The target is tRNA threonylcarbamoyladenosine biosynthesis protein TsaE.

Target sequence: MWQTSSTGYADTERLGESLGQLLKGGEVLELCADLGGGKTTFTRGLARGLESQDTVSSPTFTLKKIYKGRAGLEIHHFDFYRLNEPGIVADQLAESLKDLKVVTVVEWSDSIRDVLPEERLCIEFHPTSDVAEKRTMHIHYPESKAALIKELETNLTEVEP

Starting nanobody, numbered sequentially along the chain: QVQLVETGGGLVQAGGSLRLSCATSGFTGPILFTGWYRQAPGKERELVASILGKSLITYADSVKGRFTISRDNAKNTISLEMNSLKPDDTAVYYCNIIRRPPDYESNWGQGTQVTVSS

Folding the sequences together gives this model.
């Protein structure tokens, strides 16, 4: 597990951007937040790190959102808060998960967590009691992603004076 | 080889009950999606009941409160309990699974006929 603090939306977006710059496709990210939390802000950063020109918005009432990035990479952003047409969503999720050009981002995944790939990043957003936008962010990662997280930590330390 | 075999169909009087079973074999590991679909003559196949992941259950409005889907992982069986059956429930019923990574493969049974007489 790795953790860092965000003092506001700009920090949360920067974390997303720094991670997005390192992604190569095929990654799976599970986003967890207690309340209102930085998920959309983080995803906006992630898309910017992939060099996407697309507008990031919540996918809650759509099947999924796709953000096109560099080198044919795409972010496929799913939200399992309210499902219409679960058979179609399941097919779409399966296609996204097997596509090596796709970064799959899932929100509200409690009900399907046990069937997500074990090789995934689990990003938790924990609010602090004293500042509304402040978050402690935890990234749980498999050993195979340790080098990715090490590079992320290095990049964040080197660019913050 | 993945196989899905439906059983439990048949002829039943309106208001009656049936229990469909789908025996799964030829793979190991968790299932991403389990669905029961039906197709009446001249109509498109429709999703009747489903389980996404471990426990996210959804029913079509037309069967809500009458049908119950369940999965027994120890017995590799997916079931559809159908109560208060109506003539409009007459169809061929199919089970479907979508397997978890890395396989991501959709598999279908051959179907079992359910006929509800008035």
């Amino acid at each position: 597990m790795w953790q860092t603090s965000s003092t506001g939306y700009a920090d949360t977006e920067r974390l997303g951007e720094s991670l997005g710059q390192l992604l190569k496709g095929g990654e799976v990210l599970e986003l967890c937040a207690d309340l209102g939390g930085g998920k959309t802000t983080f995803t906006r950063g992630l898309a910017r790190g992939l060099e996407s020109q697309d507008t990031v918005s919540s996918p809650t009432f759509t099947l999924k959102k796709i953000y096109k990035g560099r080198a044919g990479l795409e972010i496929h952003h799913f939200d399992f808060y309210r499902l219409n047409e679960p058979g179609i969503v399941a097919d779409q999720l399966a296609e996204s998960l097997k596509d090596l050009k796709v970064v799959t981002v899932v929100e509200w995944s409690d009900s399907i967590r046990d069937v997500l790939p074990e090789e995934r990043l689990c990003i938790e957003f924990h609010p602090t009691s004293d500042v509304a936008e402040k978050r402690t962010m935890h990234i749980h990662y498999p050993e195979s992603k340790a080098a990715l997280i090490k590079e992320l930590e290095t990049n964040l330390t080197e660019v913050e004076p | 080889q993945v196989q899905l075999v439906e059983t439990g169909g048949g002829l039943v009087q309106a208001g009656g009950s049936l229990r469909l079973s789908c025996a799964t074999s030829g793979f190991t590991g968790p299932i991403l999606f389990t669905g029961w679909y039906r197709q009446a003559p001249g109509k498109e196949r429709e999703l009747v009941a489903s389980i996404l992941g471990k426990s996210l259950i959804t029913y079509a409005d037309s069967v809500k409160g009458r049908f119950t889907i369940s999965r027994d992982n120890a017995k590799n069986t997916i079931s559809l309990e159908m109560n208060s059956l109506k003539p409009d429930d007459t169809a061929v019923y199919y089970c479907n699974i979508i397997r978890r990574p890395p396989d991501y493969e959709s598999n279908w049974g051959q179907g079992t006929q359910v006929t509800v007489s008035s």

All structures and changes in binding described here are computed predictions, and none has been checked by experiment.

## T58S/D103G/Y104W

Binder T58 rests on target P86, D103 has no steady partner, and Y104 lies against target A94, L97 and K98, hydrogen-bonding to the L97 backbone. The predicted effect on binding is neutral, so the starting design stays the parent. Tryptophan reaches target P117 but loses the hydrogen bond, while S58 and G103 only graze the surface. Gains and losses may cancel.

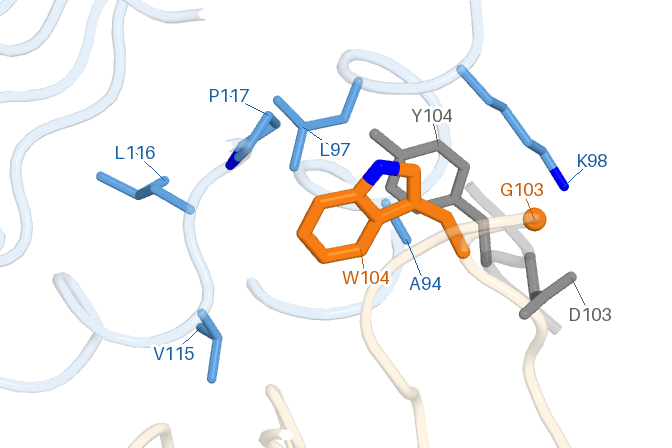
Y104W and D103G near target L97, K98 and P117, with old side chains gray, new ones orange and target residues blue. Here and below, any dashes link polar atoms that lie close in one sampled model; the discussion ignores those that don't recur across predictions.

## K54Y/L56N

Binder K54 touches target D114 and makes a backbone hydrogen bond with S111, while L56 contacts target L83. Against the parent, this mutant ties on predicted affinity. Tyrosine keeps D114 without the hydrogen bond, and asparagine hardly reaches L83, suggesting that neither interaction is essential.

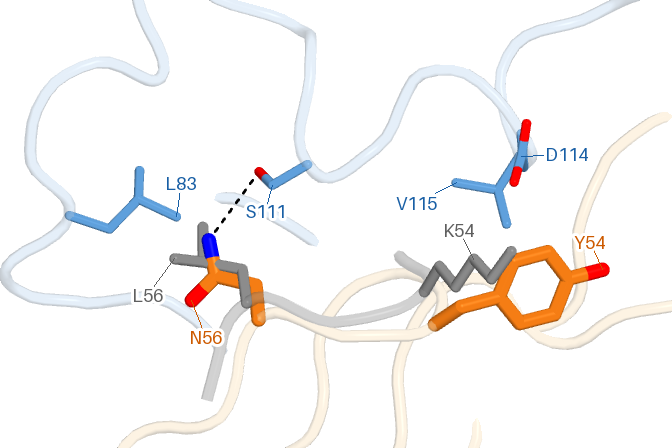
K54Y and L56N beside target L83, S111 and D114.

## S50E

Binder S50, in CDR2, just brushes target P86. Glutamate here is predicted to make binding far worse. No reliable pose emerges, but a longer, charged side chain plausibly fits badly so close to the nonpolar proline.

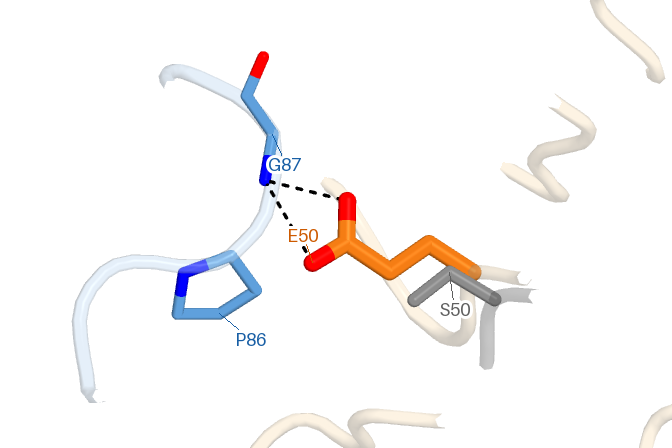
S50E near target P86 and G87.

## G53Q/I98G

Binder G53 skims target S111, I112, D114 and V115, and I98 sits against target A90 and D91. With both swaps, the binder likely ranks far below the parent. Its placement is uncertain. Glutamine may crowd the target loop, or glycine may leave a cavity over the helix.

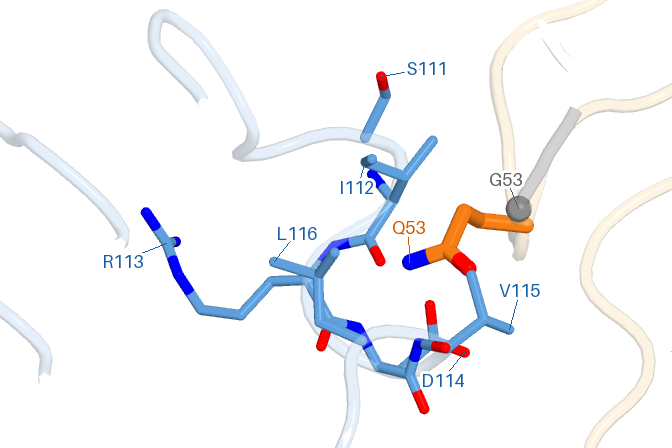
G53Q, overlaid on the parent's pose, near target S111 through L116.

## G53Y/L56I/Y104F

Binder G53 lies beside the target's S111 loop, L56 meets target L83, and Y104 hydrogen-bonds to target L97. The computed verdict on binding is strongly unfavorable, with no dependable pose. Both larger residues tried at 53 accompany a collapse, which suggests limited room, though neither mutant isolates that position.

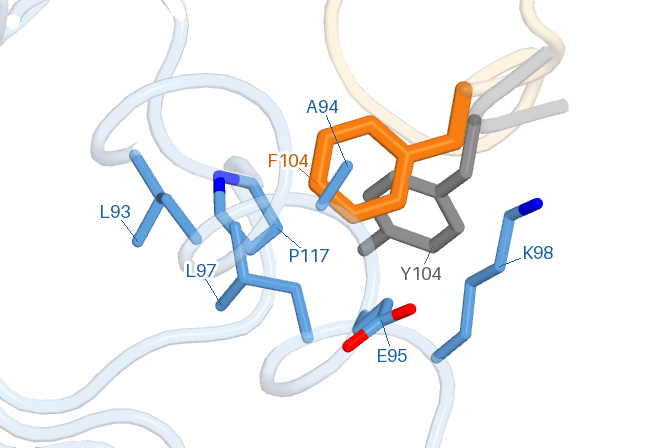
Y104F near target A94, L97, K98 and P117.

## T58I

Binder T58 leans on target P86. With isoleucine there, modelled affinity ties with the parent's, and the swap is not kept. The more hydrophobic side chain holds P86 and adds target L83, but extra packing here apparently buys little.

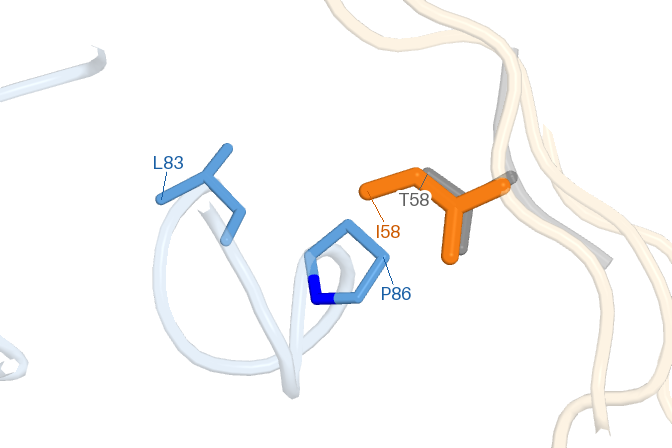
T58I beside target L83 and P86.

## P101S

Binder P101, in CDR3, packs against target L97 and P117. Serine is predicted to improve binding, and this mutant becomes the parent. S101 has no steady contact itself, but neighboring R100 gains a salt bridge to target E118 and a hydrogen bond to the L116 backbone. Removing the rigid proline may let the loop position that arginine better.

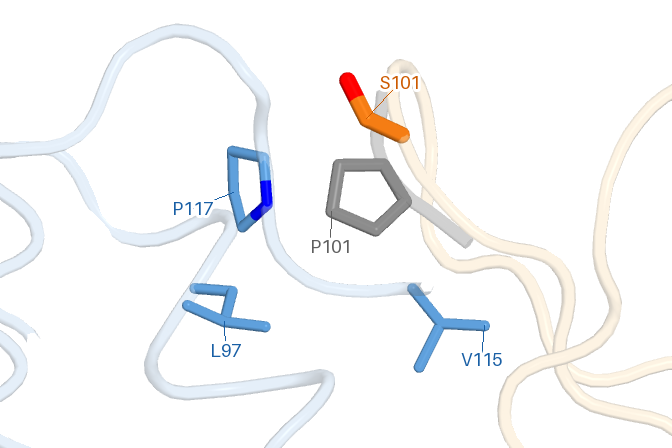
P101S near target L97, V115 and P117.

## P30M/Y104M

Binder P30 touches target V115, and Y104 now covers target A94, L97 and P117. The double methionine mutant likely binds far more weakly than the parent. M30 keeps V115, M104 trades P117 for K98, and binder R100 loses its salt bridge. The patch may prefer an aromatic ring at 104, although losing proline's stiffness in CDR1 could also matter.

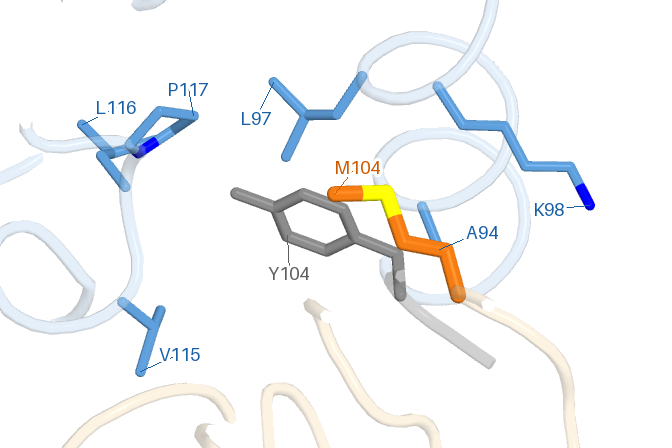
Y104M near target A94, L97, K98 and P117.

## S50R

Binder S50 still makes only glancing contact with target P86. For arginine, the binding prediction is strongly unfavorable, and no convincing pose is found. Since both charges fare badly here, the likely trouble is size, or burying a charge of either sign.

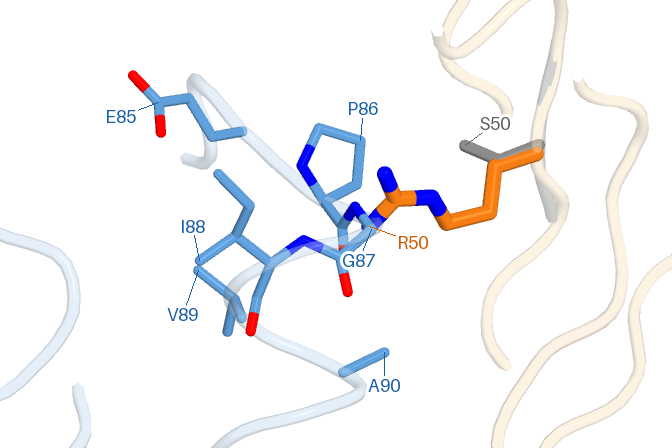
S50R, overlaid on the parent's pose, near target E85 through A90.

## K54S

Binder K54 bonds backbone to backbone with target S111. The serine mutant matches the parent in predicted affinity and is set aside. The bond survives, as it needs no particular side chain. Binder R100 loses its bridge to target E118, so that bridge alone probably does not explain the P101S gain.

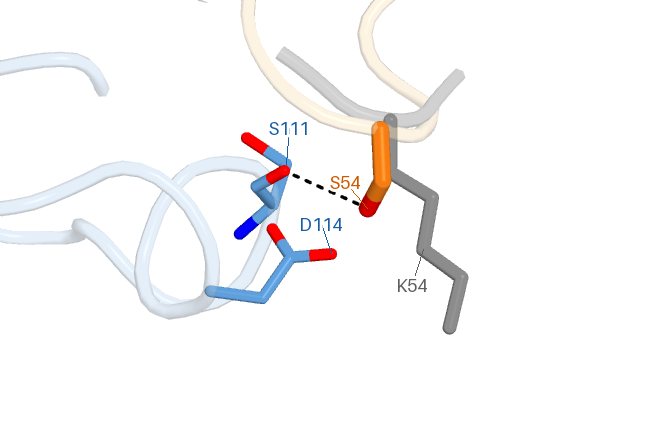
K54S beside target S111 and D114.

## T58S/Y104W

Binder T58 contacts target P86, and Y104 contacts target A94, L97 and P117. Together the swaps are expected to strengthen binding, and both are carried forward. S58 eases off P86, while the broader indole adds target K98 and V115, a plausible but unisolated source of the gain. These swaps tied earlier alongside D103G and with P101 present, so loop context seems to matter.

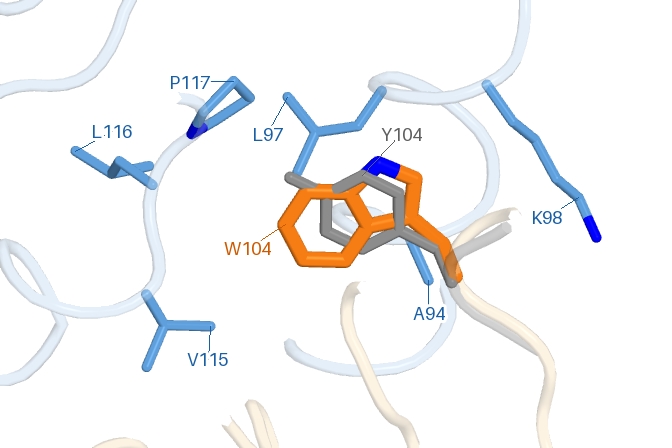
Y104W among target A94, L97, K98, V115 and P117.

## S55D/R99P/D103G

Binder S55 and R99 have no steady target contacts, and D103 lies against target K98. This mutant likely ranks above the parent as a binder, and replaces it. D55 hydrogen-bonds to target S111, P99 stays clear, and G103 only grazes K98. Binder P30 and L32 also gain packing. The new bond or a reshaped CDR3 could be responsible.

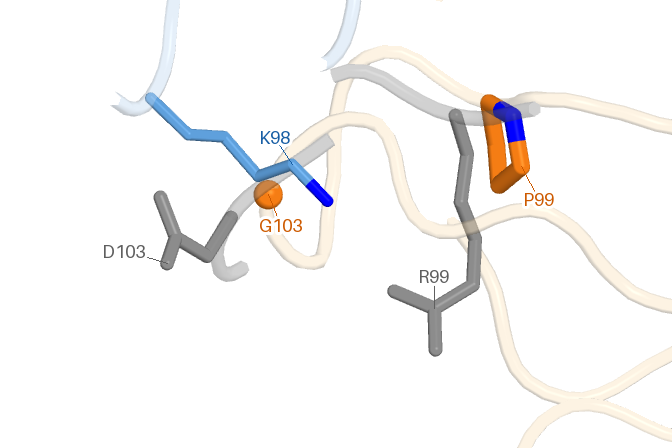
D103G and R99P with target K98.

## K54L/I98N/E105Y

In this parent, binder K54 and E105 form salt bridges with target D110 and K98 respectively, and binder I98 covers target A90. The computed effect on binding is strongly unfavorable, leaving no trustworthy pose. Removing two charge pairs while making a hydrophobic contact polar may be too much. Earlier swaps at 54 were tolerated, though before that salt bridge appeared.

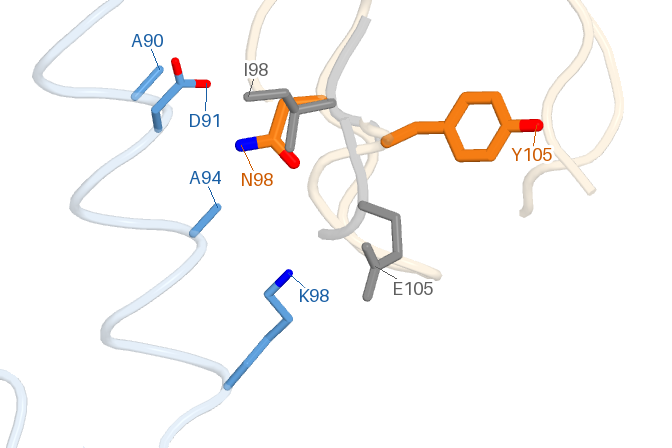
I98N and E105Y, overlaid on the parent's pose, near target A90, D91, A94 and K98.

## L52V/L56I/R100P

Binder L52 nestles against target F80, A90 and I112, and L56 touches target S111. Binder R100 engages target V115, E118 and the D114 backbone. Against the parent, this mutant loses on predicted affinity. V52 keeps F80 but shifts to target L83 and P86, I56 adds L83, and P100 merely brushes V115. Losing arginine's polar bonds or leucine's reach could explain the drop.

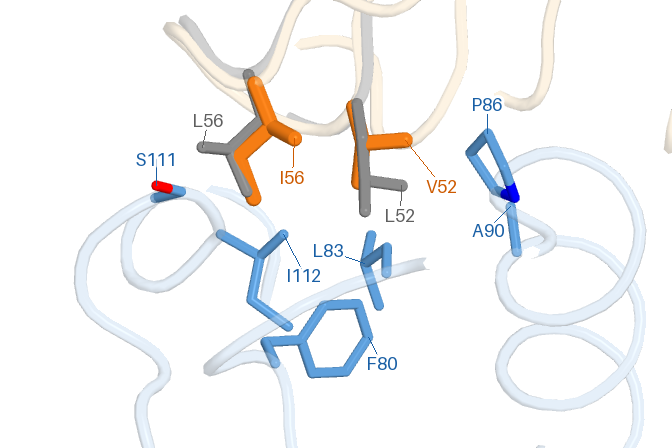
L52V and L56I near target F80, L83, P86, A90, S111 and I112.

## L32F/W104Y

Binder L32 fits among target A90, L93, A94, I112 and V115, while W104 covers target A94, L97 and P117. The swaps are predicted to weaken binding, so the parent stands. F32 loses A94 and I112, whereas Y104 keeps tryptophan's contacts. That hints that a flat ring fits position 32 poorly, though the smaller ring at 104 may contribute.

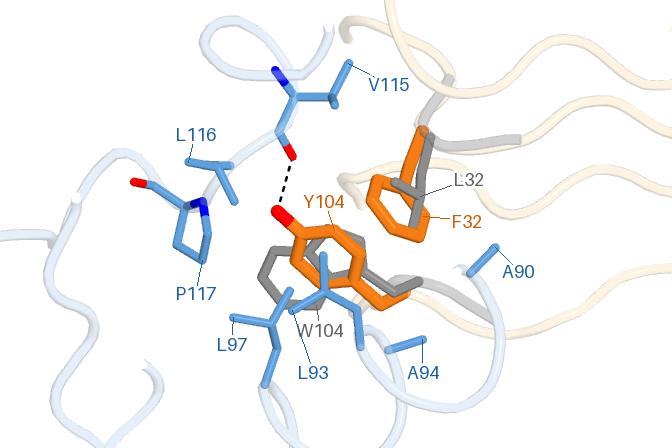
W104Y and L32F near target A90, L93, A94, L97, V115 and P117.

## What the target wants

The best design carries S55D/T58S/R99P/P101S/D103G/Y104W. It is predicted to bind far better than the start, with a confidently modelled interface.

Final sequence: QVQLVETGGGLVQAGGSLRLSCATSGFTGPILFTGWYRQAPGKERELVASILGKDLISYADSVKGRFTISRDNAKNTISLEMNSLKPDDTAVYYCNIIPRSPGWESNWGQGTQVTVSS

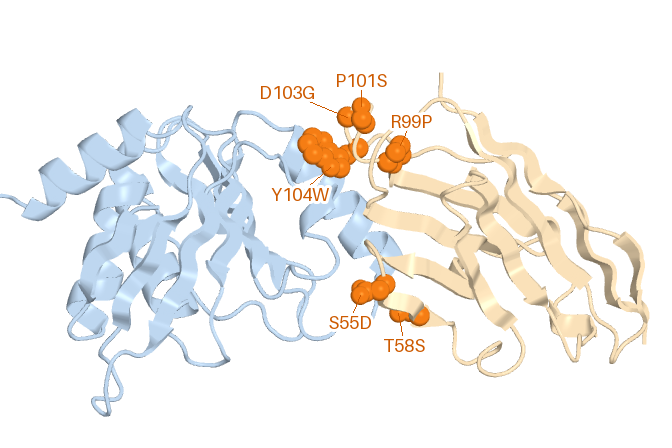
The final complex, with the target pale blue, the binder pale orange and side chains changed from the start as orange spheres.

The predictions favor a hydrophobic center, with binder L32, F33, L52 and I98 covering the target's helical face from P86 to A94 and nearby F80, I112 and V115. An aromatic at binder 104, tryptophan in the best design, extends that cover to target L97 and P117, and serine is preferred over proline at binder 101.

Around this center, the favored design makes polar contacts: binder K54 with target D110 and S111, D55 with S111, R100 with E118 and the D114 backbone, and E105 with K98. Binder position 58 tolerates modest changes.

The predictions argue against long, charged side chains at binder 50. Less certainly, because these swaps came in combinations, they also disfavor bulk at 53, phenylalanine at 32, methionine at 104, and giving up I98 or R100.